Client: An arginine on a helix of my target, an acylphosphatase from the PVC group, faces the CDR3 loop of my nanobody.

The target sequence is: MPLVRRRYFFSGHVQGVGFRATCRHLAGGYQVLGHVRNLSDGRVELLAEGSSAEIDRLIEAIKSEMGHYIRETTVHDEPCGEPALTSFAIRL

The starting nanobody is: EVQLVESGGGLVQAGGSLRLFCAASGFTVSESFIAWLRQAPGKRREWVALIAREGWTDYADSVKDRFTISRDNAKNTVSLQMNSLKPEDTAIYFCARDGEGDYDLWGQGTQVTVSS

Folding the sequences together gives this model.
């Protein structure tokens, strides 16, 4: 399975509403590594590495659960593998 | 005043168990997402476990199946049962409330030391 790495940014009322916790919880149901963290500009960053299908399923689950808090989502592709990822974690 | 206070830390032998408590005042724990984090010497603070206001729980892979987070709404506390402890679990353990920026409320921490 080819791996891809994507960095998502969520804007809206995404901090202080359990968004990171929900992302981590949902990620456990998919073969996705990465992290989720709050940014100082009010956004949430989610780094995901896995097959594109698994990442898409995770993102759809997040939008289904938390979409009413999300105003805008942007995504950037990144090279895989550096740094290596071993889990999906809430990162400070 | 809004406050979290950890207790229950101590010295325990590898393979042993310990229960940490997090007491909240000034707010209701069942209306918040509460997490346990830990910081070992020389390392970044890492997330360990959380309990959602809806009651579901989640864990870092390194502690899954060994640690259990729970909430007692009558006592307004969250606890962390830690079983099968390993020397690498040695850290200061913090409870924290999910908030804007990062966690918006932290306890002072409680030391857990696991001897081999």

Consultant: That is the target's Arg20, modelled in salt bridges with the binder's Asp98 and Asp102. Numbering runs sequentially along each chain, without an antibody scheme. All structures and outcomes here are computed, not measured.

Client: Should I prioritize F33Y/D58E? Binder Phe33 in CDR1 rests on target Gly18 and Ala21. Asp58 in CDR2 forms a salt bridge with target Arg24 and a hydrogen bond with His25.

Consultant: No, predicted binding falls sharply, and no reliable complex emerges. The added hydroxyl or the longer acid could be responsible; this mutant cannot separate them.

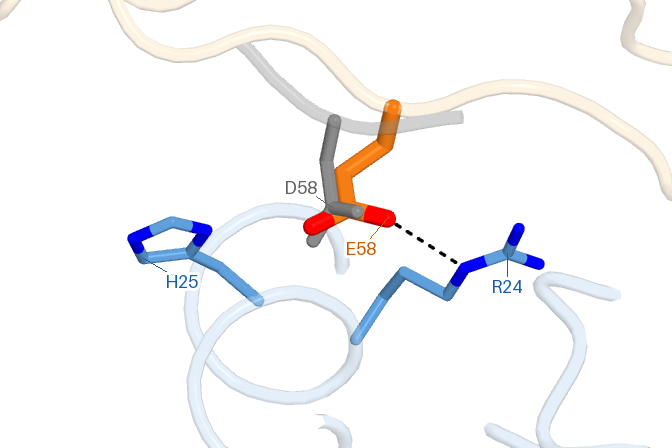
D58E beside target Arg24 and His25, with the old side chain gray, the new one orange and target residues blue. Only one of the repeated predictions is pictured each time, with dashes for its possible hydrogen bonds; some don't hold up in repeat predictions, and the text doesn't count them.

Client: Would L50F/D58G/E100A hurt how the binder sticks? Besides removing Asp58, it changes CDR2's Leu50, against target Ala21, and CDR3's Glu100, against target Gln15.

Consultant: Yes, it's predicted to hurt badly, leaving the placement uncertain. Glycine cannot pair with Arg24, and phenylalanine may crowd Ala21, though neither is tested alone.

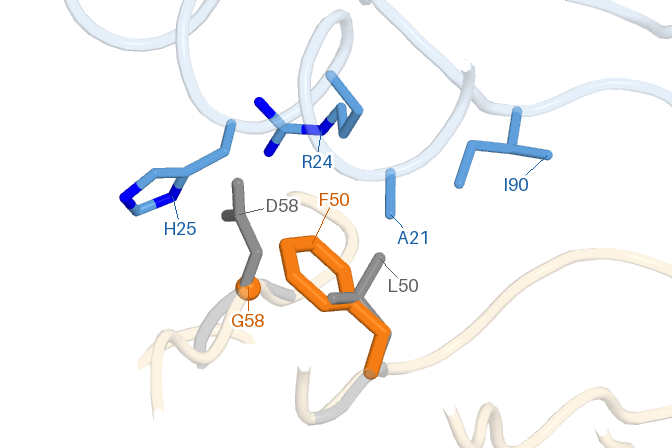
D58G and L50F overlaid on the earlier pose, with target Ala21, Arg24, His25 and Ile90.

Client: Is F33Y/D98F/Y103P a gain in affinity? Phe33 covers target Gly18 and Ala21, while in CDR3 Asp98 pairs with target Arg20 and Tyr103 leans on target Leu92.

Consultant: No, predicted affinity drops steeply, without a trustworthy structure. Losing the charge facing Arg20 is one plausible cause, and proline could also distort the loop.

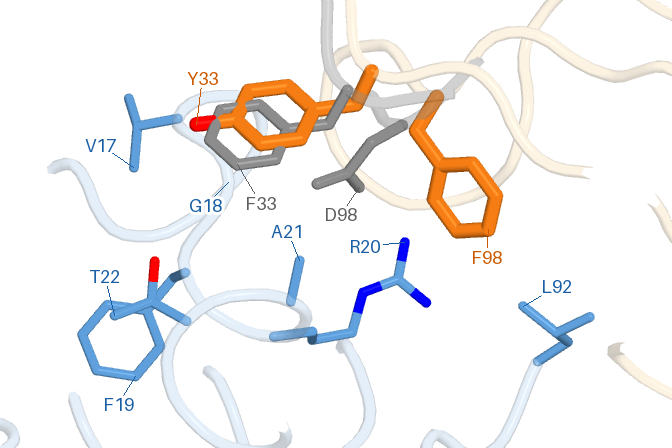
F33Y and D98F near target Gly18, Arg20 and Ala21.

Client: Does D58E/Y103F leave binding intact? Asp58 holds target Arg24 and His25, and Tyr103 touches target Leu92.

Consultant: Yes, and predicted binding improves, making this the running best. Glu58 keeps the salt bridge and hydrogen bond, and Phe103 stays on Leu92, although binder Trp106 loses touch with that leucine. Phenylalanine may suit a greasy neighbor better, but the contacts don't explain the gain. With Glu58 acceptable here, suspicion for the first mutant shifts to F33Y.

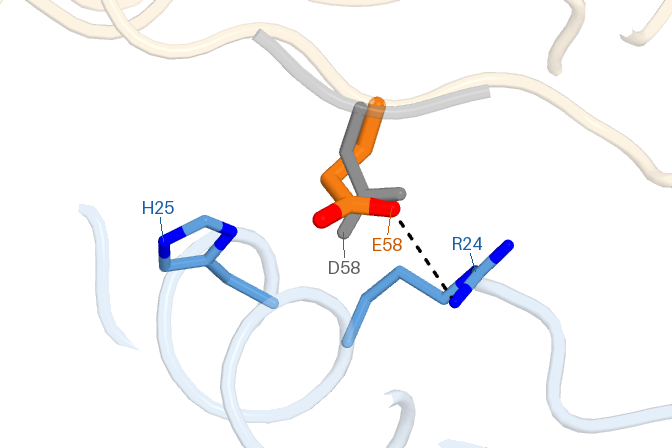
D58E with target Arg24 and His25.

Client: Building on that, does D102T hurt binding? CDR3's Asp102 meets target Arg20 through a salt bridge and a backbone hydrogen bond, and also touches target Leu92.

Consultant: Yes, the predicted loss is large, and the binder has no dependable placement. Threonine is uncharged, so this version of the loop may rely on the salt bridge.

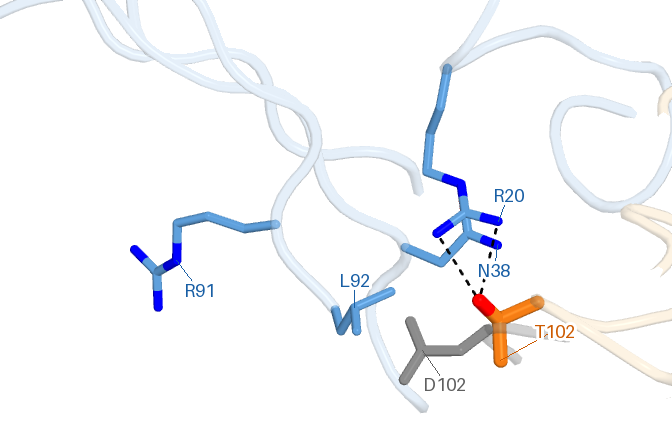
D102T among target Arg20, Asn38, Arg91 and Leu92.

Client: Should I prioritize D98T/D102E/F103W? Both aspartates pair with target Arg20, Asp98 also hydrogen-bonds to the backbone of target Gly18, and Phe103 lies against target Leu92.

Consultant: No, modelled binding falls a long way, and the arrangement is unresolved. Threonine removes one charge, glutamate repositions the other and tryptophan adds bulk. Any of these could unsettle CDR3.

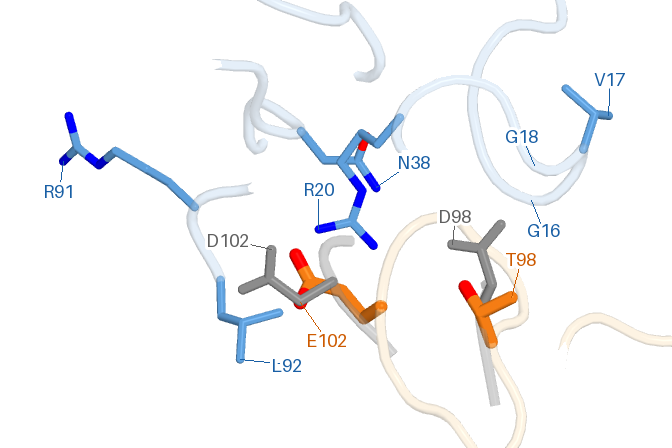
D102E and D98T near target Gly18, Arg20 and Asn38.

Client: Would G99P hurt? The backbone of CDR3's Gly99 hydrogen-bonds to target Asn38 and to the backbone of target Gly16.

Consultant: Yes, it's predicted to hurt severely, with no convincing complex. Proline lacks an amide hydrogen and cannot adopt many of glycine's backbone angles, so it probably disrupts that close approach.

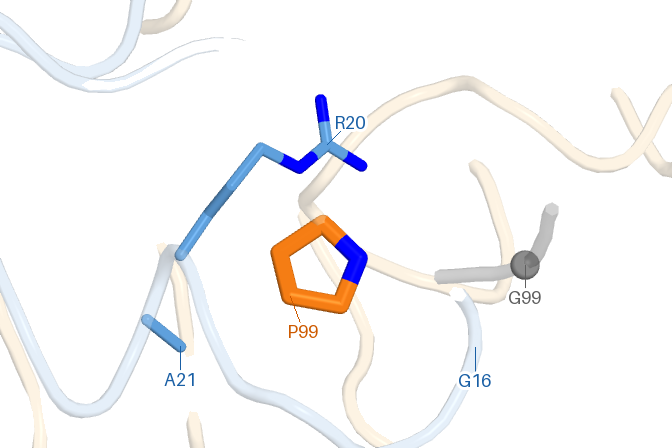
G99P overlaid on the earlier pose, with target Gly16, Arg20 and Ala21.

Client: Does F33I/W56K raise affinity? Phe33 sits over target Gly18 and Ala21, and CDR2's Trp56 spans target Ala21, Thr22 and His25.

Consultant: No, computed affinity is much lower, and the docking is unreliable. Small target residues leave a surface that broad rings can cover, and this mutant probably suffers from giving up both rings.

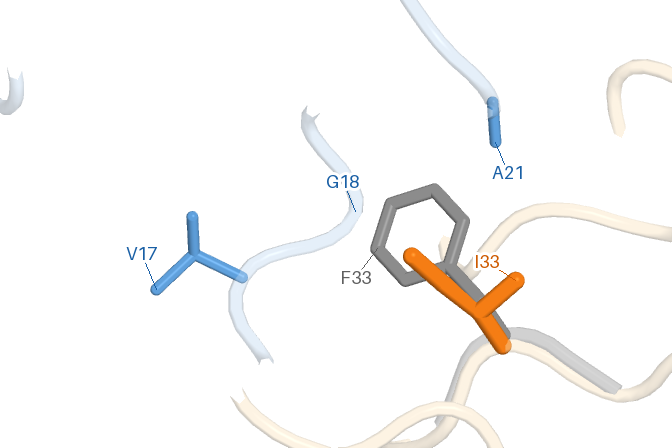
F33I overlaid on the earlier pose, with target Val17, Gly18 and Ala21.

Client: Does W56L/G101E/D102N leave binding intact? Trp56 lies along the target helix at Ala21, Thr22 and His25. CDR3's Gly101 makes backbone hydrogen bonds to target Gln15 and Asn38, and Asp102 pairs with target Arg20.

Consultant: No, predicted binding is badly impaired, with no settled placement. Less coverage of the helix, crowding at position 101 and the lost salt bridge are all candidates.

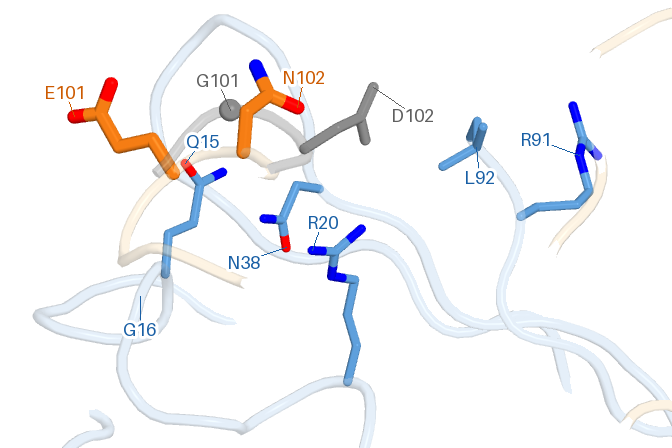
G101E and D102N overlaid on the earlier pose, with target Gln15, Arg20 and Asn38.

Client: Does F33Y/D102S hurt binding? The old residues touch target Gly18 and Ala21, and target Arg20 and Leu92, respectively.

Consultant: Yes, heavily in the prediction, which gives no credible complex. Serine drops the charge, as threonine does. Tyrosine's hydroxyl may also fit poorly here, but it never appears alone.

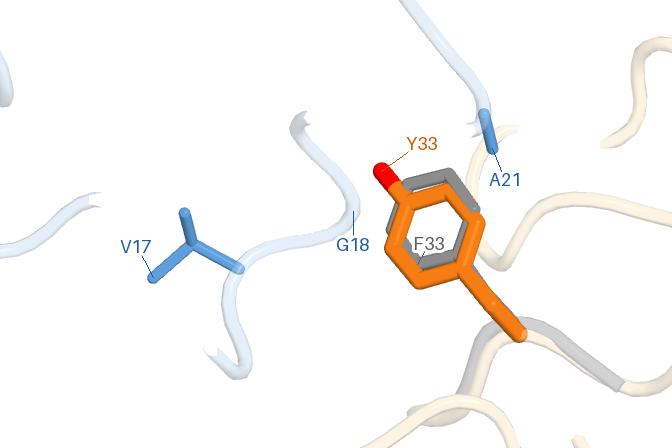
F33Y beside target Val17, Gly18 and Ala21.

Client: Should I prioritize F33E/D102W? Again, Phe33 covers target Gly18 and Ala21, and Asp102 engages target Arg20 and Leu92.

Consultant: No, expected binding falls sharply, and the binder's position is doubtful. Glutamate would put a charge on a nonpolar patch, while tryptophan would replace a small acid with a bulky ring. Either could be costly.

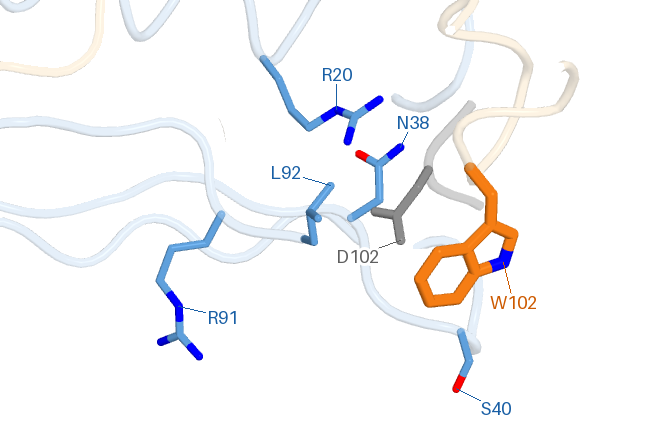
D102W near target Arg20, Asn38 and Leu92.

Client: Would E100P hurt? Glu100 rests against target Gln15, between the binder's Gly99 and Gly101.

Consultant: No, it's predicted to help, actually, and becomes the running best. Pro100 only grazes target Gln15, Gly16 and Asn38, so contacts hardly explain the gain. Proline may instead stiffen the turn in a shape that presents the neighboring backbone to the target.

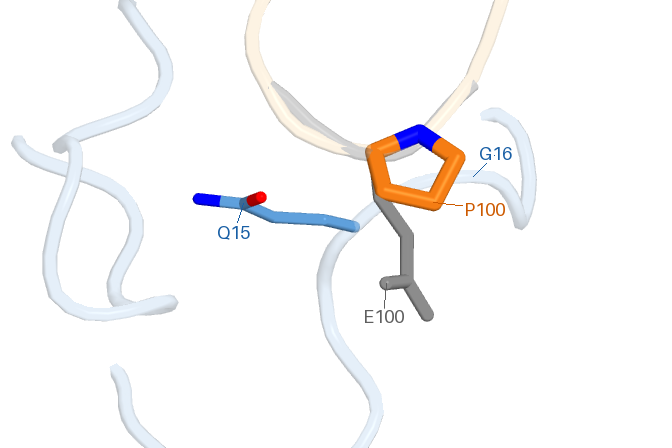
E100P beside target Gln15 and Gly16.

Client: With Pro100 in place, does G99A/G101N/D102N improve affinity? Both glycines bond through their backbones to target Asn38, and Gly101 to Gln15 too. Asp102 now shows no salt bridge, but keeps its backbone bond to target Arg20 and its contact with Leu92.

Consultant: No, predicted affinity is greatly reduced. Yet the backbone bonds and Leu92 contact all persist, and Asn102 adds a hydrogen bond to Arg20. The contacts don't account for the loss; replacing the glycines may strain the turn.

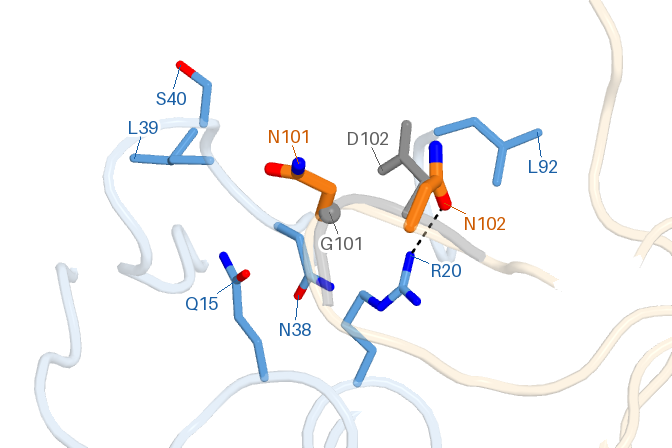
G101N and D102N among target Gln15, Arg20, Asn38 and Leu92.

Client: Does L50I/R53P/D102T leave binding intact? Leu50 touches target Ala21, CDR2's Arg53 just brushes target Val17, and Asp102 contacts target Arg20 and Leu92.

Consultant: Yes, and modelled binding improves, so this is the new running best. Ile50 reaches target Ile90 as well as Ala21, Pro53 makes no lasting contact, and Thr102 keeps the backbone bond to Arg20 and the Leu92 contact. Isoleucine's branching may fill the space better, but no mutation can claim the credit. D102T alone is very damaging in the earlier loop, so context matters: perhaps with Pro100 that charge is already dispensable.

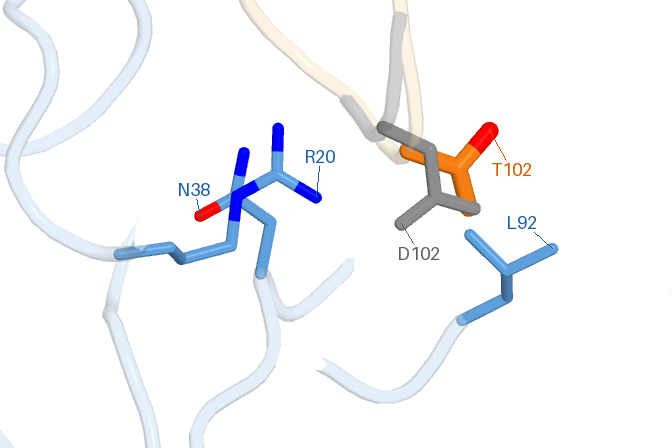
D102T with target Arg20, Asn38 and Leu92.

Client: Does F33H/I50L/P100E hurt that design? Phe33 covers target Gly18 and Ala21, Ile50 bridges target Ala21 and Ile90, and Pro100 skims target Gln15, Gly16 and Asn38.

Consultant: Yes, predicted binding is far weaker, without a reliable structure. Histidine is more polar than phenylalanine. The reversions also put Thr102 back alongside Leu50 and Glu100, a combination that already fares poorly.

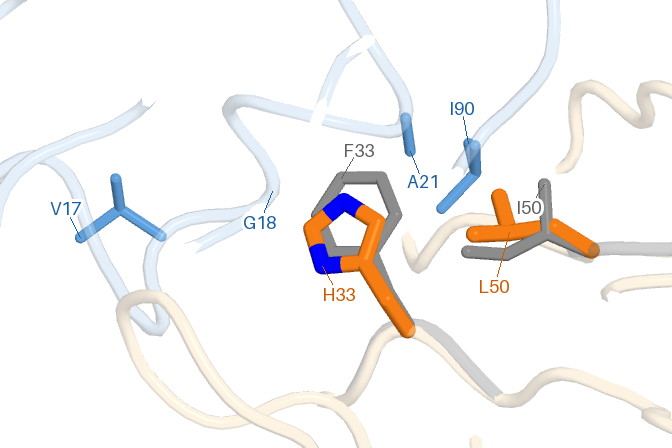
F33H and I50L overlaid on the earlier pose, with target Gly18, Ala21 and Ile90.

Client: Should I prioritize D98L/G101L? Asp98 touches target Gly16, bonds to the Gly18 backbone and pairs with Arg20. Gly101 bonds to target Gln15 and Asn38.

Consultant: No, computed binding drops steeply, and no clear placement remains. Leucine's side chain can make neither of Asp98's polar interactions, and at position 101 it may crowd the turn.

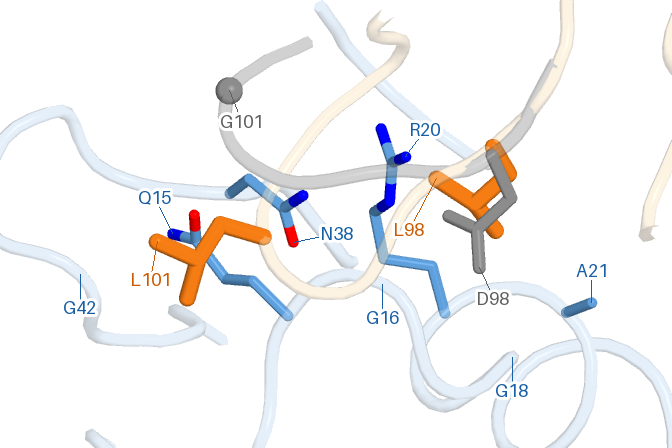
D98L and G101L overlaid on the earlier pose, with target Gln15, Gly18, Arg20 and Asn38.

Client: Would E58Q/D98Q hurt? Glu58 engages target Arg24 and His25, while Asp98 engages target Gly16, Gly18 and Arg20.

Consultant: Yes, it's predicted to hurt greatly, leaving the complex uncertain. Glutamine can hydrogen-bond but cannot form a salt bridge, which suggests that charge matters at one or both positions.

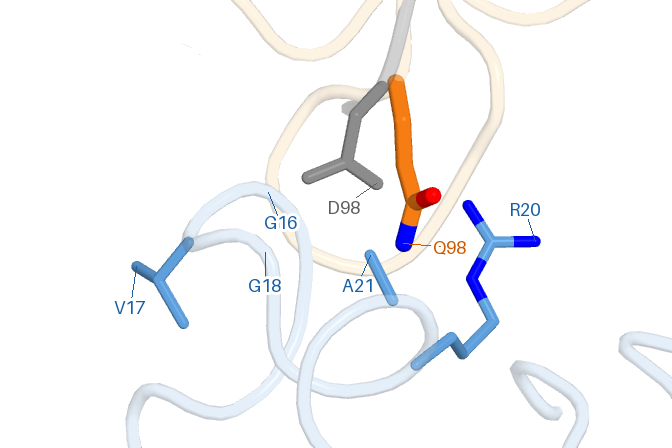
D98Q overlaid on the earlier pose, with target Gly16, Gly18 and Arg20.

Client: Which design comes out best overall?

Consultant: The one carrying L50I/R53P/D58E/E100P/D102T/Y103F. Its predicted binding is far better than the starting nanobody's, and its interface is modelled with confidence.

Its sequence is: EVQLVESGGGLVQAGGSLRLFCAASGFTVSESFIAWLRQAPGKRREWVAIIAPEGWTEYADSVKDRFTISRDNAKNTVSLQMNSLKPEDTAIYFCARDGPGTFDLWGQGTQVTVSS

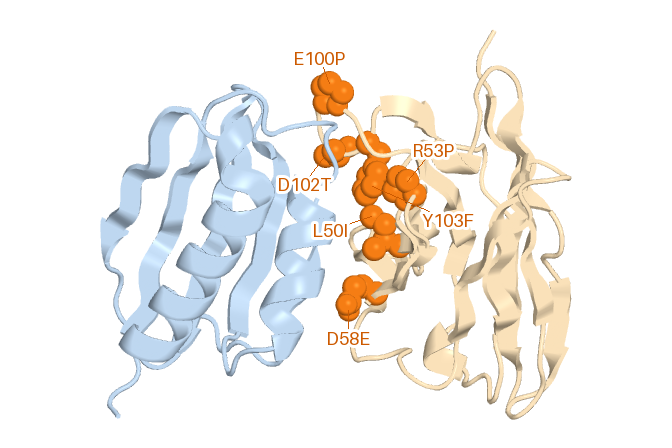
The whole final complex, target pale blue and binder pale orange, with side chains that differ from the start as orange spheres.

Client: What does this target want from a binder?

Consultant: The predictions favor acids facing its arginines: binder Asp98 at Arg20, and Glu58 at Arg24 and His25. In the final model, framework Asp61 also pairs with Arg24.

They favor nonpolar cover around those charges, with binder Phe33 and Trp56 over the target's Gly18, Ala21 and Thr22, and Ile50 between Ala21 and Ile90. Binder Phe103 and framework Leu37 meet target Leu92, and Trp47 meets Ile90, although those framework positions are never varied.

In CDR3, they favor Gly99 and Gly101 flanking Pro100, with the glycine backbones bonding to target Asn38 and, from Gly101, Gln15. Position 102 supplies a backbone bond to Arg20 and accepts threonine in the final setting, though not in the earlier loop.

They argue against proline at 99 and, less firmly because those mutations come in groups, against replacing Phe33 or Trp56, putting larger residues in place of either glycine, or neutralizing positions 58 and 98.